# Designing a minibinder against an Acidithiobacillus phosphopantetheinyl transferase

Covering a protein surface means stripping water from it. Nonpolar side chains benefit if they fit closely, but polar and charged groups need new partners. This site, on a 4'-phosphopantetheinyl transferase domain-containing protein from Acidithiobacillus, mixes both kinds, and our 75-residue binder must accommodate them together. All structures and effects on binding here are computed, not measured.

Target: MPTLRPLQPMMLIGYDMQSLKEFKRKTALTRSLSVFTRQELNFCECRASAASSLAGIFCAKEAFIKAISSMHSTPAFMFTDIDVQHEPNGRPYLAIRSAISVFMSDQCLAADLSITHTADIAGAIVIVANKVMSNG

Starting binder: DKERELRRAREVAADLREVAKDPEIAEKVRSSGLESEVESLLEKAEKAIDKGEIQGAFKELMKVIMILLEFLKEN

The binder initially meets the target mainly through helices 1 and 4. Each variant is built on the current lead and compared with it. Residues belong to the binder unless marked as the target's.

## Variant 1

F58V/L61V/L69T looks, in prediction, like a better binder than the start and becomes the current lead. All three helix 4 side chains shrink. V58 keeps target A76 and M78 and adds F77, while V61 stays against target M78. T69 retains target F58 but gives up L33, V35 and F79. Helix 1 leaves target L33, and R8 gains target M78. Less bulk may let the helices seat better, though no substitution can be credited individually.

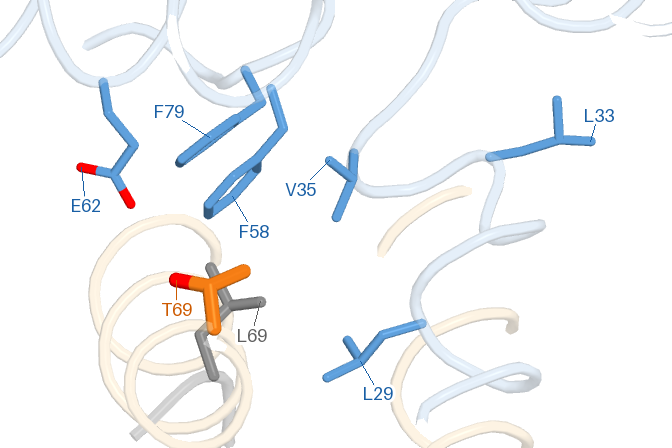
L69T near target L33, V35, F58 and F79, with the old side chain gray, the new one orange and target residues blue. Here and below, any dashes link polar atoms that lie close in one sampled model; the text counts only contacts that most of the models share.

## Variant 2

R8A/Q55E/K73R is predicted to bind far worse and is dropped. No reliable placement emerges. In the lead, R8 on helix 1 hydrogen-bonds to target T80 and S98 and pairs with target D81, which alanine cannot do. On helix 4, Q55 hydrogen-bonds to the backbone of target A76, and K73 pairs with target D16 and E62. Arginine preserves that charge, but the other substitutions obscure its effect.

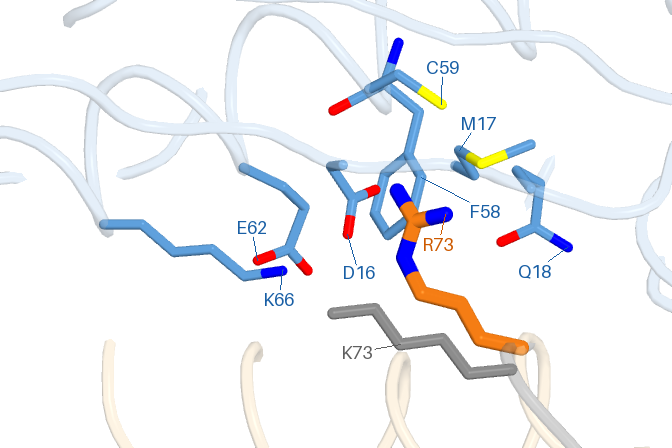
K73R laid onto the lead's pose, near target D16, Q18 and E62.

## Variant 3

For D15Q/I65L/F71L, the predicted outcome is a large loss of affinity, with the binding mode left uncertain. D15 on helix 1 had hydrogen-bonded to target S32 and S34, and a longer, neutral glutamine may suit those serines poorly. I65 had rested against target S34 and F79, while F71 only grazed target K26.

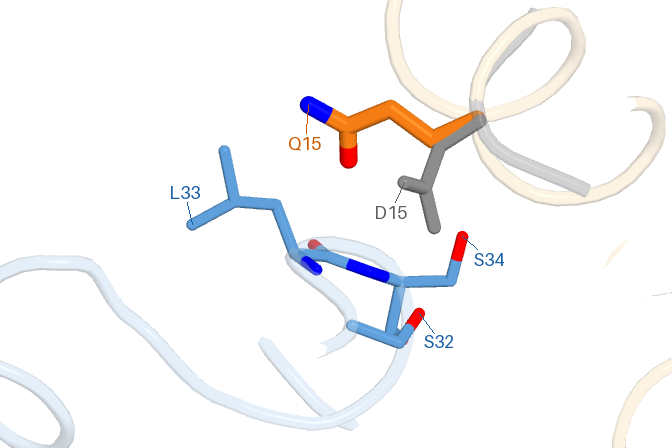
D15Q laid onto the lead's pose, beside target S32, L33 and S34.

## Variant 4

R8A/L16E/K59L/K73L looks like a far worse binder in the model, which cannot place it reliably. It removes the positive charges facing target D81, D16 and E62, and adds a carboxylate where L16 met target S34. Lost charge pairing is a plausible cause. K59 had only brushed target A76.

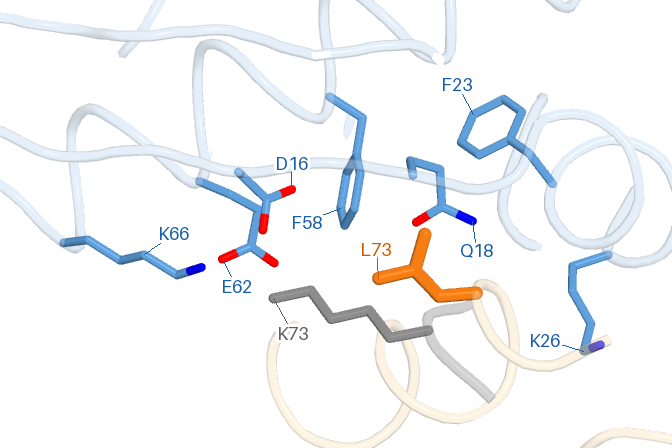
K73L laid onto the lead's pose, near target D16, Q18 and E62.

## Variant 5

V12T/V19I/R30S is expected to bind better and becomes the current lead. On helix 1, T12 keeps valine's branched shape and its contacts with target S34 and M78, though a backbone hydrogen bond goes. I19 still meets target L29, and position 30 stays outside the interface. T69 and L72 gain target L29 and T30 respectively, and K73 hydrogen-bonds to target Q18, suggesting that helix 4 settles more snugly.

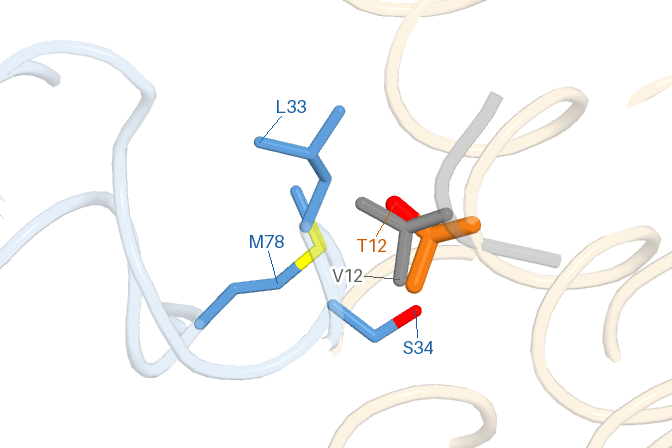
V12T beside target L33, S34 and M78.

## Variant 6

The prediction for T12N/V61L/I65L is a loss of affinity, so the lead stands. N12 hydrogen-bonds to target S34 but loses target M78, as does L61 despite its greater size. L65 keeps isoleucine's partners. The new hydrogen bond apparently fails to make up for the lost nonpolar contact.

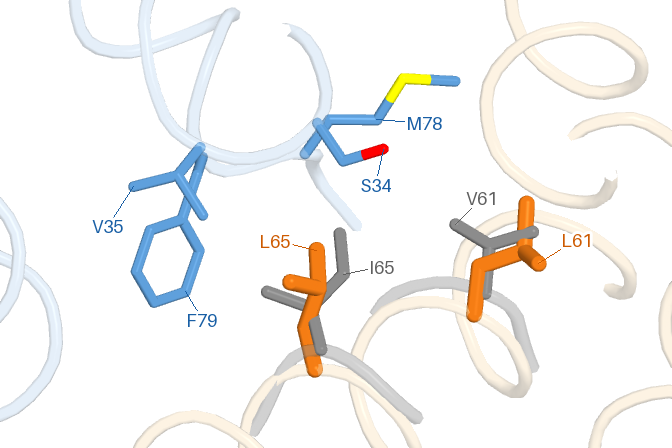
I65L and V61L near target S34, V35, M78 and F79.

## Variant 7

L16E/I25V/K28L/Q55M looks far weaker computationally and has no dependable binding mode. Methionine cannot reproduce Q55's side-chain hydrogen bonding at target A76, and E16 again brings charge to a nonpolar position. On helix 2, I25 had only grazed target L29. Removing K28's possible repulsion from target K26 does not rescue the combination.

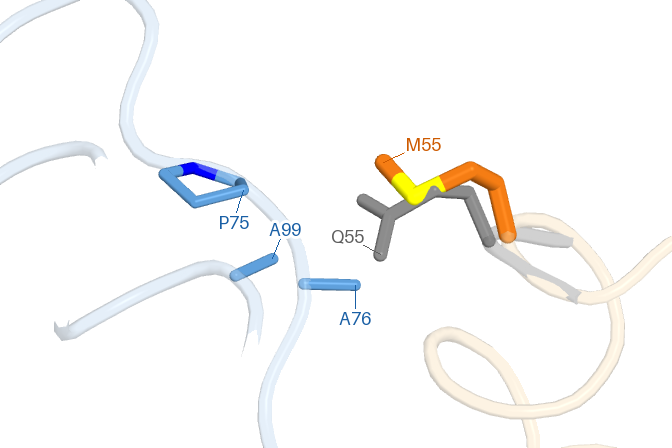
Q55M laid onto the lead's pose, near target P75, A76 and A99.

## Variant 8

D15T/I19T/E24D is set aside, with far worse predicted binding and an unresolved placement. T15 removes the carboxylate serving target S32 and S34, and T19 offers target L29 less hydrocarbon. D24 shortens the side chain paired with target K26. Any of these could contribute.

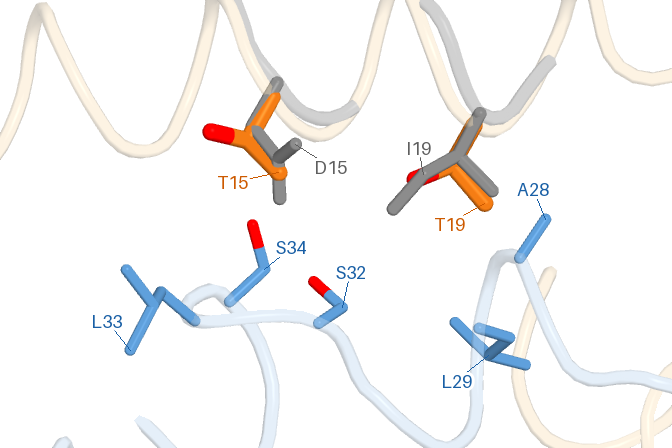
D15T and I19T laid onto the lead's pose, near target L29, S32 and S34.

## Variant 9

For I25M, the predicted outcome is a gain of affinity, making it the current lead. This helix 2 substitution comes alone, so it earns the credit. Yet methionine, like isoleucine, only skims target L29, and that contact does not explain the gain. The effect may be indirect: L72 trades target K26 for E22, and K73 forms a salt bridge with target E62.

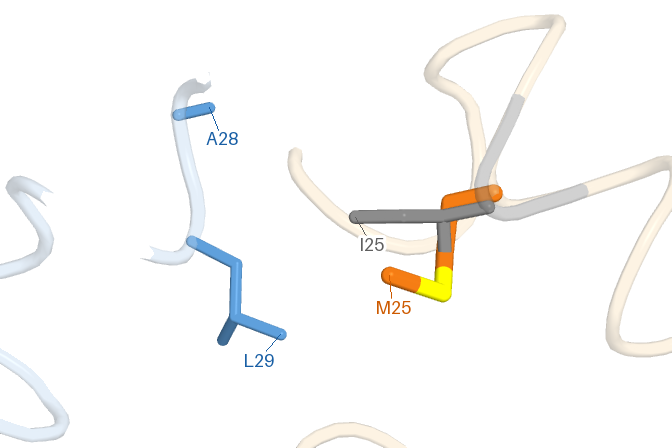
I25M beside target A28 and L29.

## Variant 10

K59S/I65L/M66L/E70S looks like a better binder in the model and becomes the current lead. All four lie on helix 4. The leucines preserve contact with target F79, which T69 now reaches too, while the serines make little or no contact. K73 exchanges target E62 for hydrogen bonds to target Q18 and the M17 backbone. Since I65L appears here as well, it need not have caused the losses in variants 3 and 6.

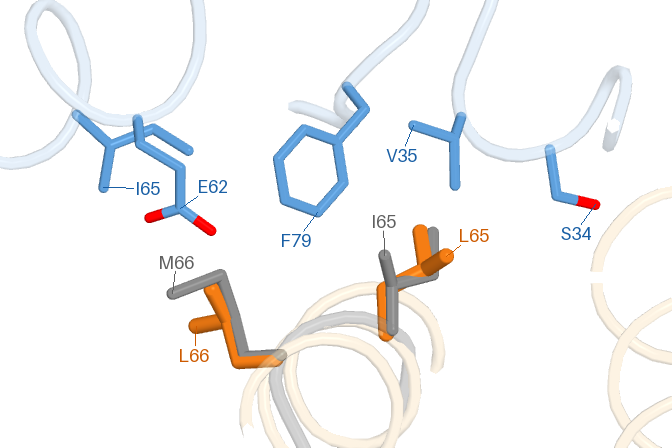
I65L and M66L near target S34, V35, I65 and F79.

## Variant 11

M25E/L65K/K73Q is predicted to bind far worse and is dropped. The binder adopts another pose, in which none of these positions holds a lasting contact. Lysine at 65 would bring charge against target F79, and glutamine at 73 cannot form the salt bridge to target D16. Either could disfavor the original arrangement.

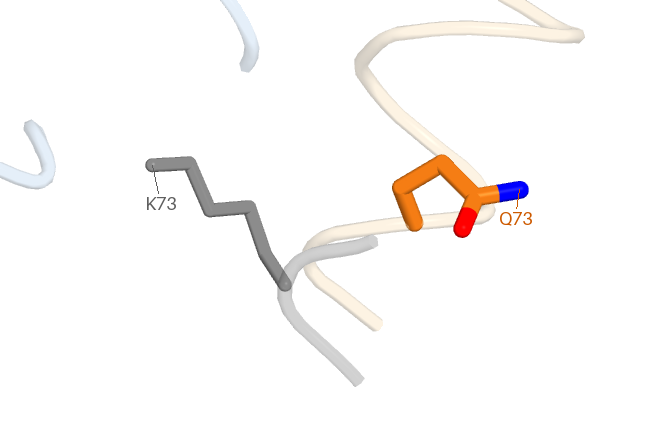
K73Q with the old binder laid onto the new pose, where no target residue is close enough to draw.

## Variant 12

For E5D/R8Y/S59L/M62N, the computed outcome is a large loss of affinity, without a trustworthy complex. M62 on helix 4 had nestled against target I65, M78 and F79, a greasy patch ill suited to a short amide. Tyrosine also removes R8's charge, while D5 remains negative near target D81.

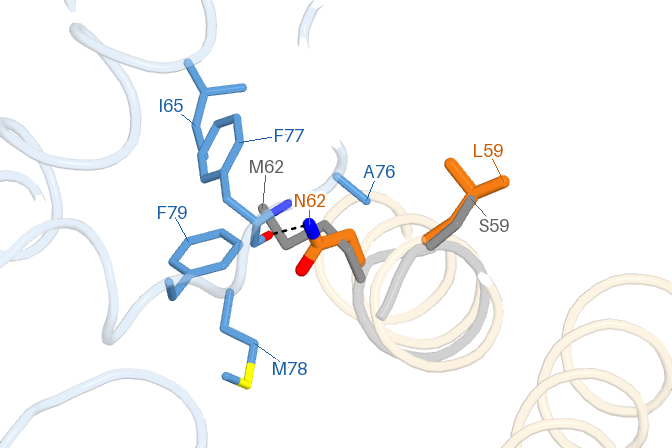
M62N and S59L near target I65, A76, M78 and F79.

## Variant 13

E5L/R8S/T12N/L65W looks far worse in prediction, and its placement is doubtful. L5 removes a like charge near target D81, but S8 removes the salt bridge there. N12 previously lost target M78, and tryptophan may overfill the space L65 occupies beside target S34 and F79.

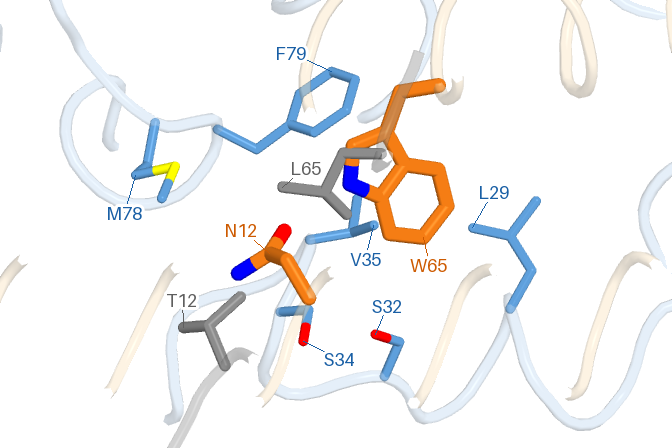
L65W and T12N near target S34, V35, M78 and F79.

## Variant 14

R8Q/L16I/L65Y is expected to bind far worse and is discarded. Q8 loses target T80 and D81, and I16 loses leucine's faint contact with target S34. Y65 adds target V35, but M62 leaves target I65 and L66 leaves target F79. The larger ring may gain its contact by displacing its neighbors.

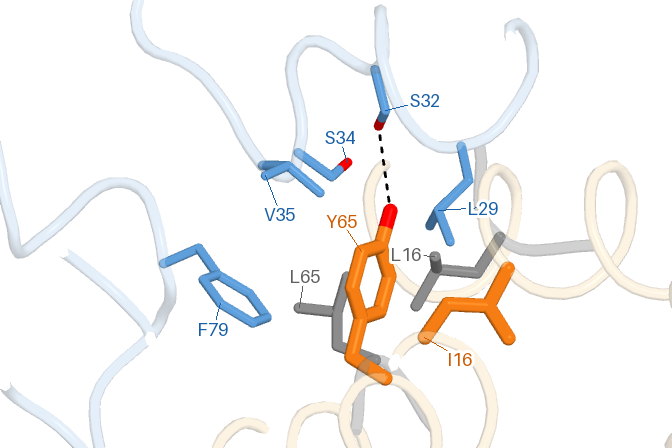
L65Y and L16I near target S34, V35 and F79.

## Variant 15

The prediction for D15G/L65N/L68M/L72D is a large loss of affinity, with the binder shifted to a different pose. L72 on helix 4 had sat among target E22, F23, L29, T30 and F58, a largely nonpolar setting unsuited to aspartate. G15 abandons the target serines, and N65 leaves target F79 for S114 and I125. M68 makes no persistent contact.

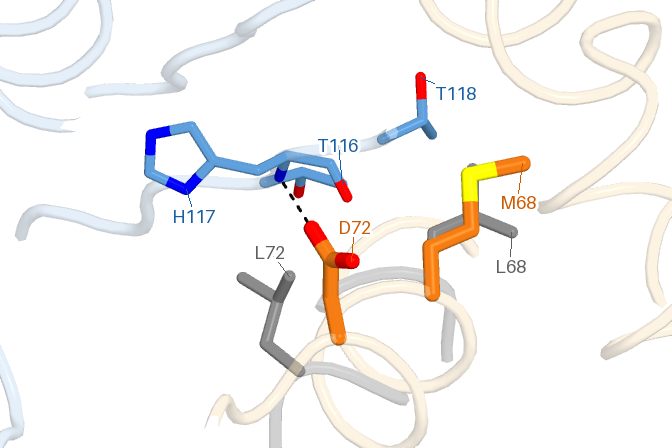
L72D and L68M with the old binder laid onto the new pose, near target T116, H117 and T118.

## Variant 16

E5R/R8I/S59N looks like a far worse binder computationally, with no credible docking arrangement. Isoleucine cannot supply R8's polar bonds to target T80 and D81. Arginine one helical turn away, at position 5, does not compensate here, suggesting that the charge's placement matters.

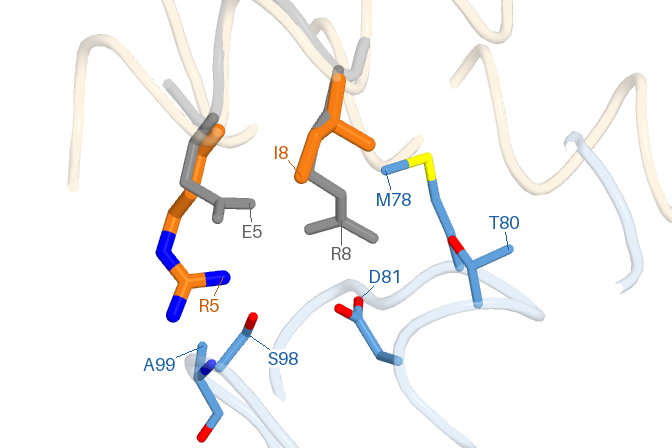
R8I and E5R laid onto the lead's pose, near target M78, T80 and D81.

## Variant 17

E5F/R8N/E24R/L68M is dropped, with far weaker predicted binding and no settled orientation. N8 is shorter than arginine and cannot form its salt bridge to target D81. E24 now pairs with target R25 in the lead, so R24 would turn attraction into repulsion.

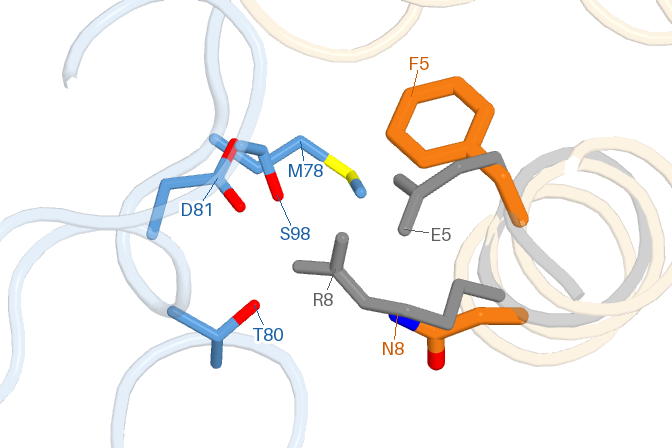
R8N and E5F laid onto the lead's pose, near target M78, T80 and D81.

## Variant 18

For L41H/E43R/G56A/S59K, the predicted outcome is essentially unchanged affinity, so the lead stays. Positions 41 and 43 on helix 3 and 56 on helix 4 remain out of contact, while K59, like serine, only grazes target A76. That distance from the interface probably explains the tolerance.

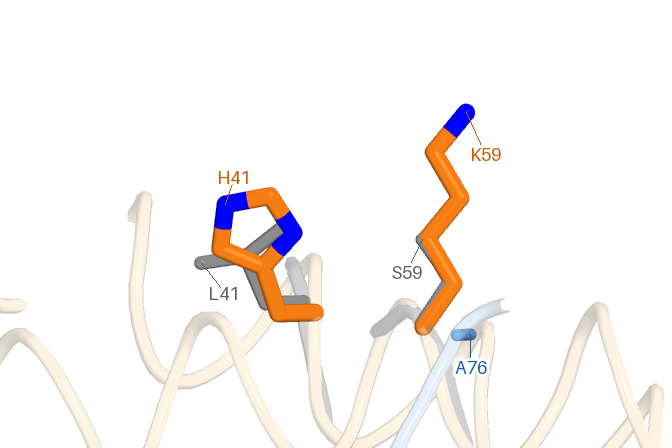
S59K and L41H, with target A76.

## Variant 19

T12L looks far worse in the model and is not kept. Leucine still meets target S34 and M78, but V61 loses target M78 and M62 loses target I65. This lone substitution suggests that extra bulk on helix 1 pries helix 4 away from the target.

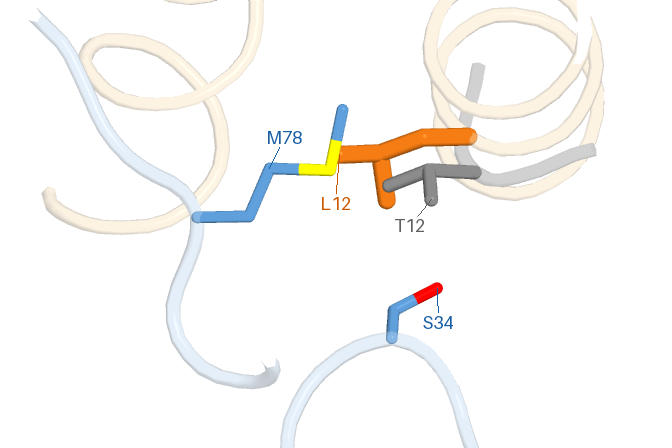
T12L beside target S34 and M78.

## What the target wants

The best design is variant 10, which also carries the substitutions of variants 1, 5 and 9. It is predicted to bind far better than the start, with a confidently modelled interface.

Final binder: DKERELRRARETAADLREIAKDPEMAEKVSSSGLESEVESLLEKAEKAIDKGEIQGAVSEVMKVLLILTSFLKEN

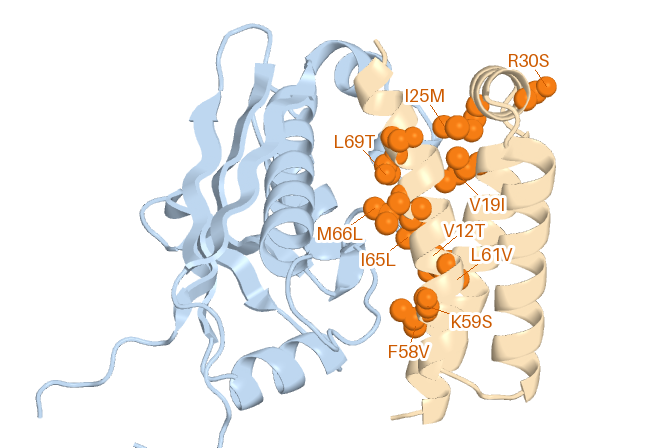
The final complex, with the target pale blue, the binder pale orange and side chains differing from the start as orange spheres.

The predictions favor a nonpolar helix 4 face of moderate size: V58, V61, M62, L65 and L66 over target A76 to F79, continued by compact T69 and by L72 near target F23, L29 and F58. Position 12 suits a small, branched side chain such as threonine. I19 covers target L29, and methionine is preferred to isoleucine at 25.

Around this core, they favor R8 for target T80 and D81, D15 for target S32 and S34, Q55 for the target A76 backbone, E24 for target R25, and K73 for target D16 and Q18. Every variant replacing one of these fares far worse, although none isolates the replacement.

The predictions argue most directly against leucine at 12. Combined substitutions also warn against aromatic bulk at 65 and against amides or charges at 62, 65 and 72. Positions 41, 43, 56 and 59 appear to leave more freedom.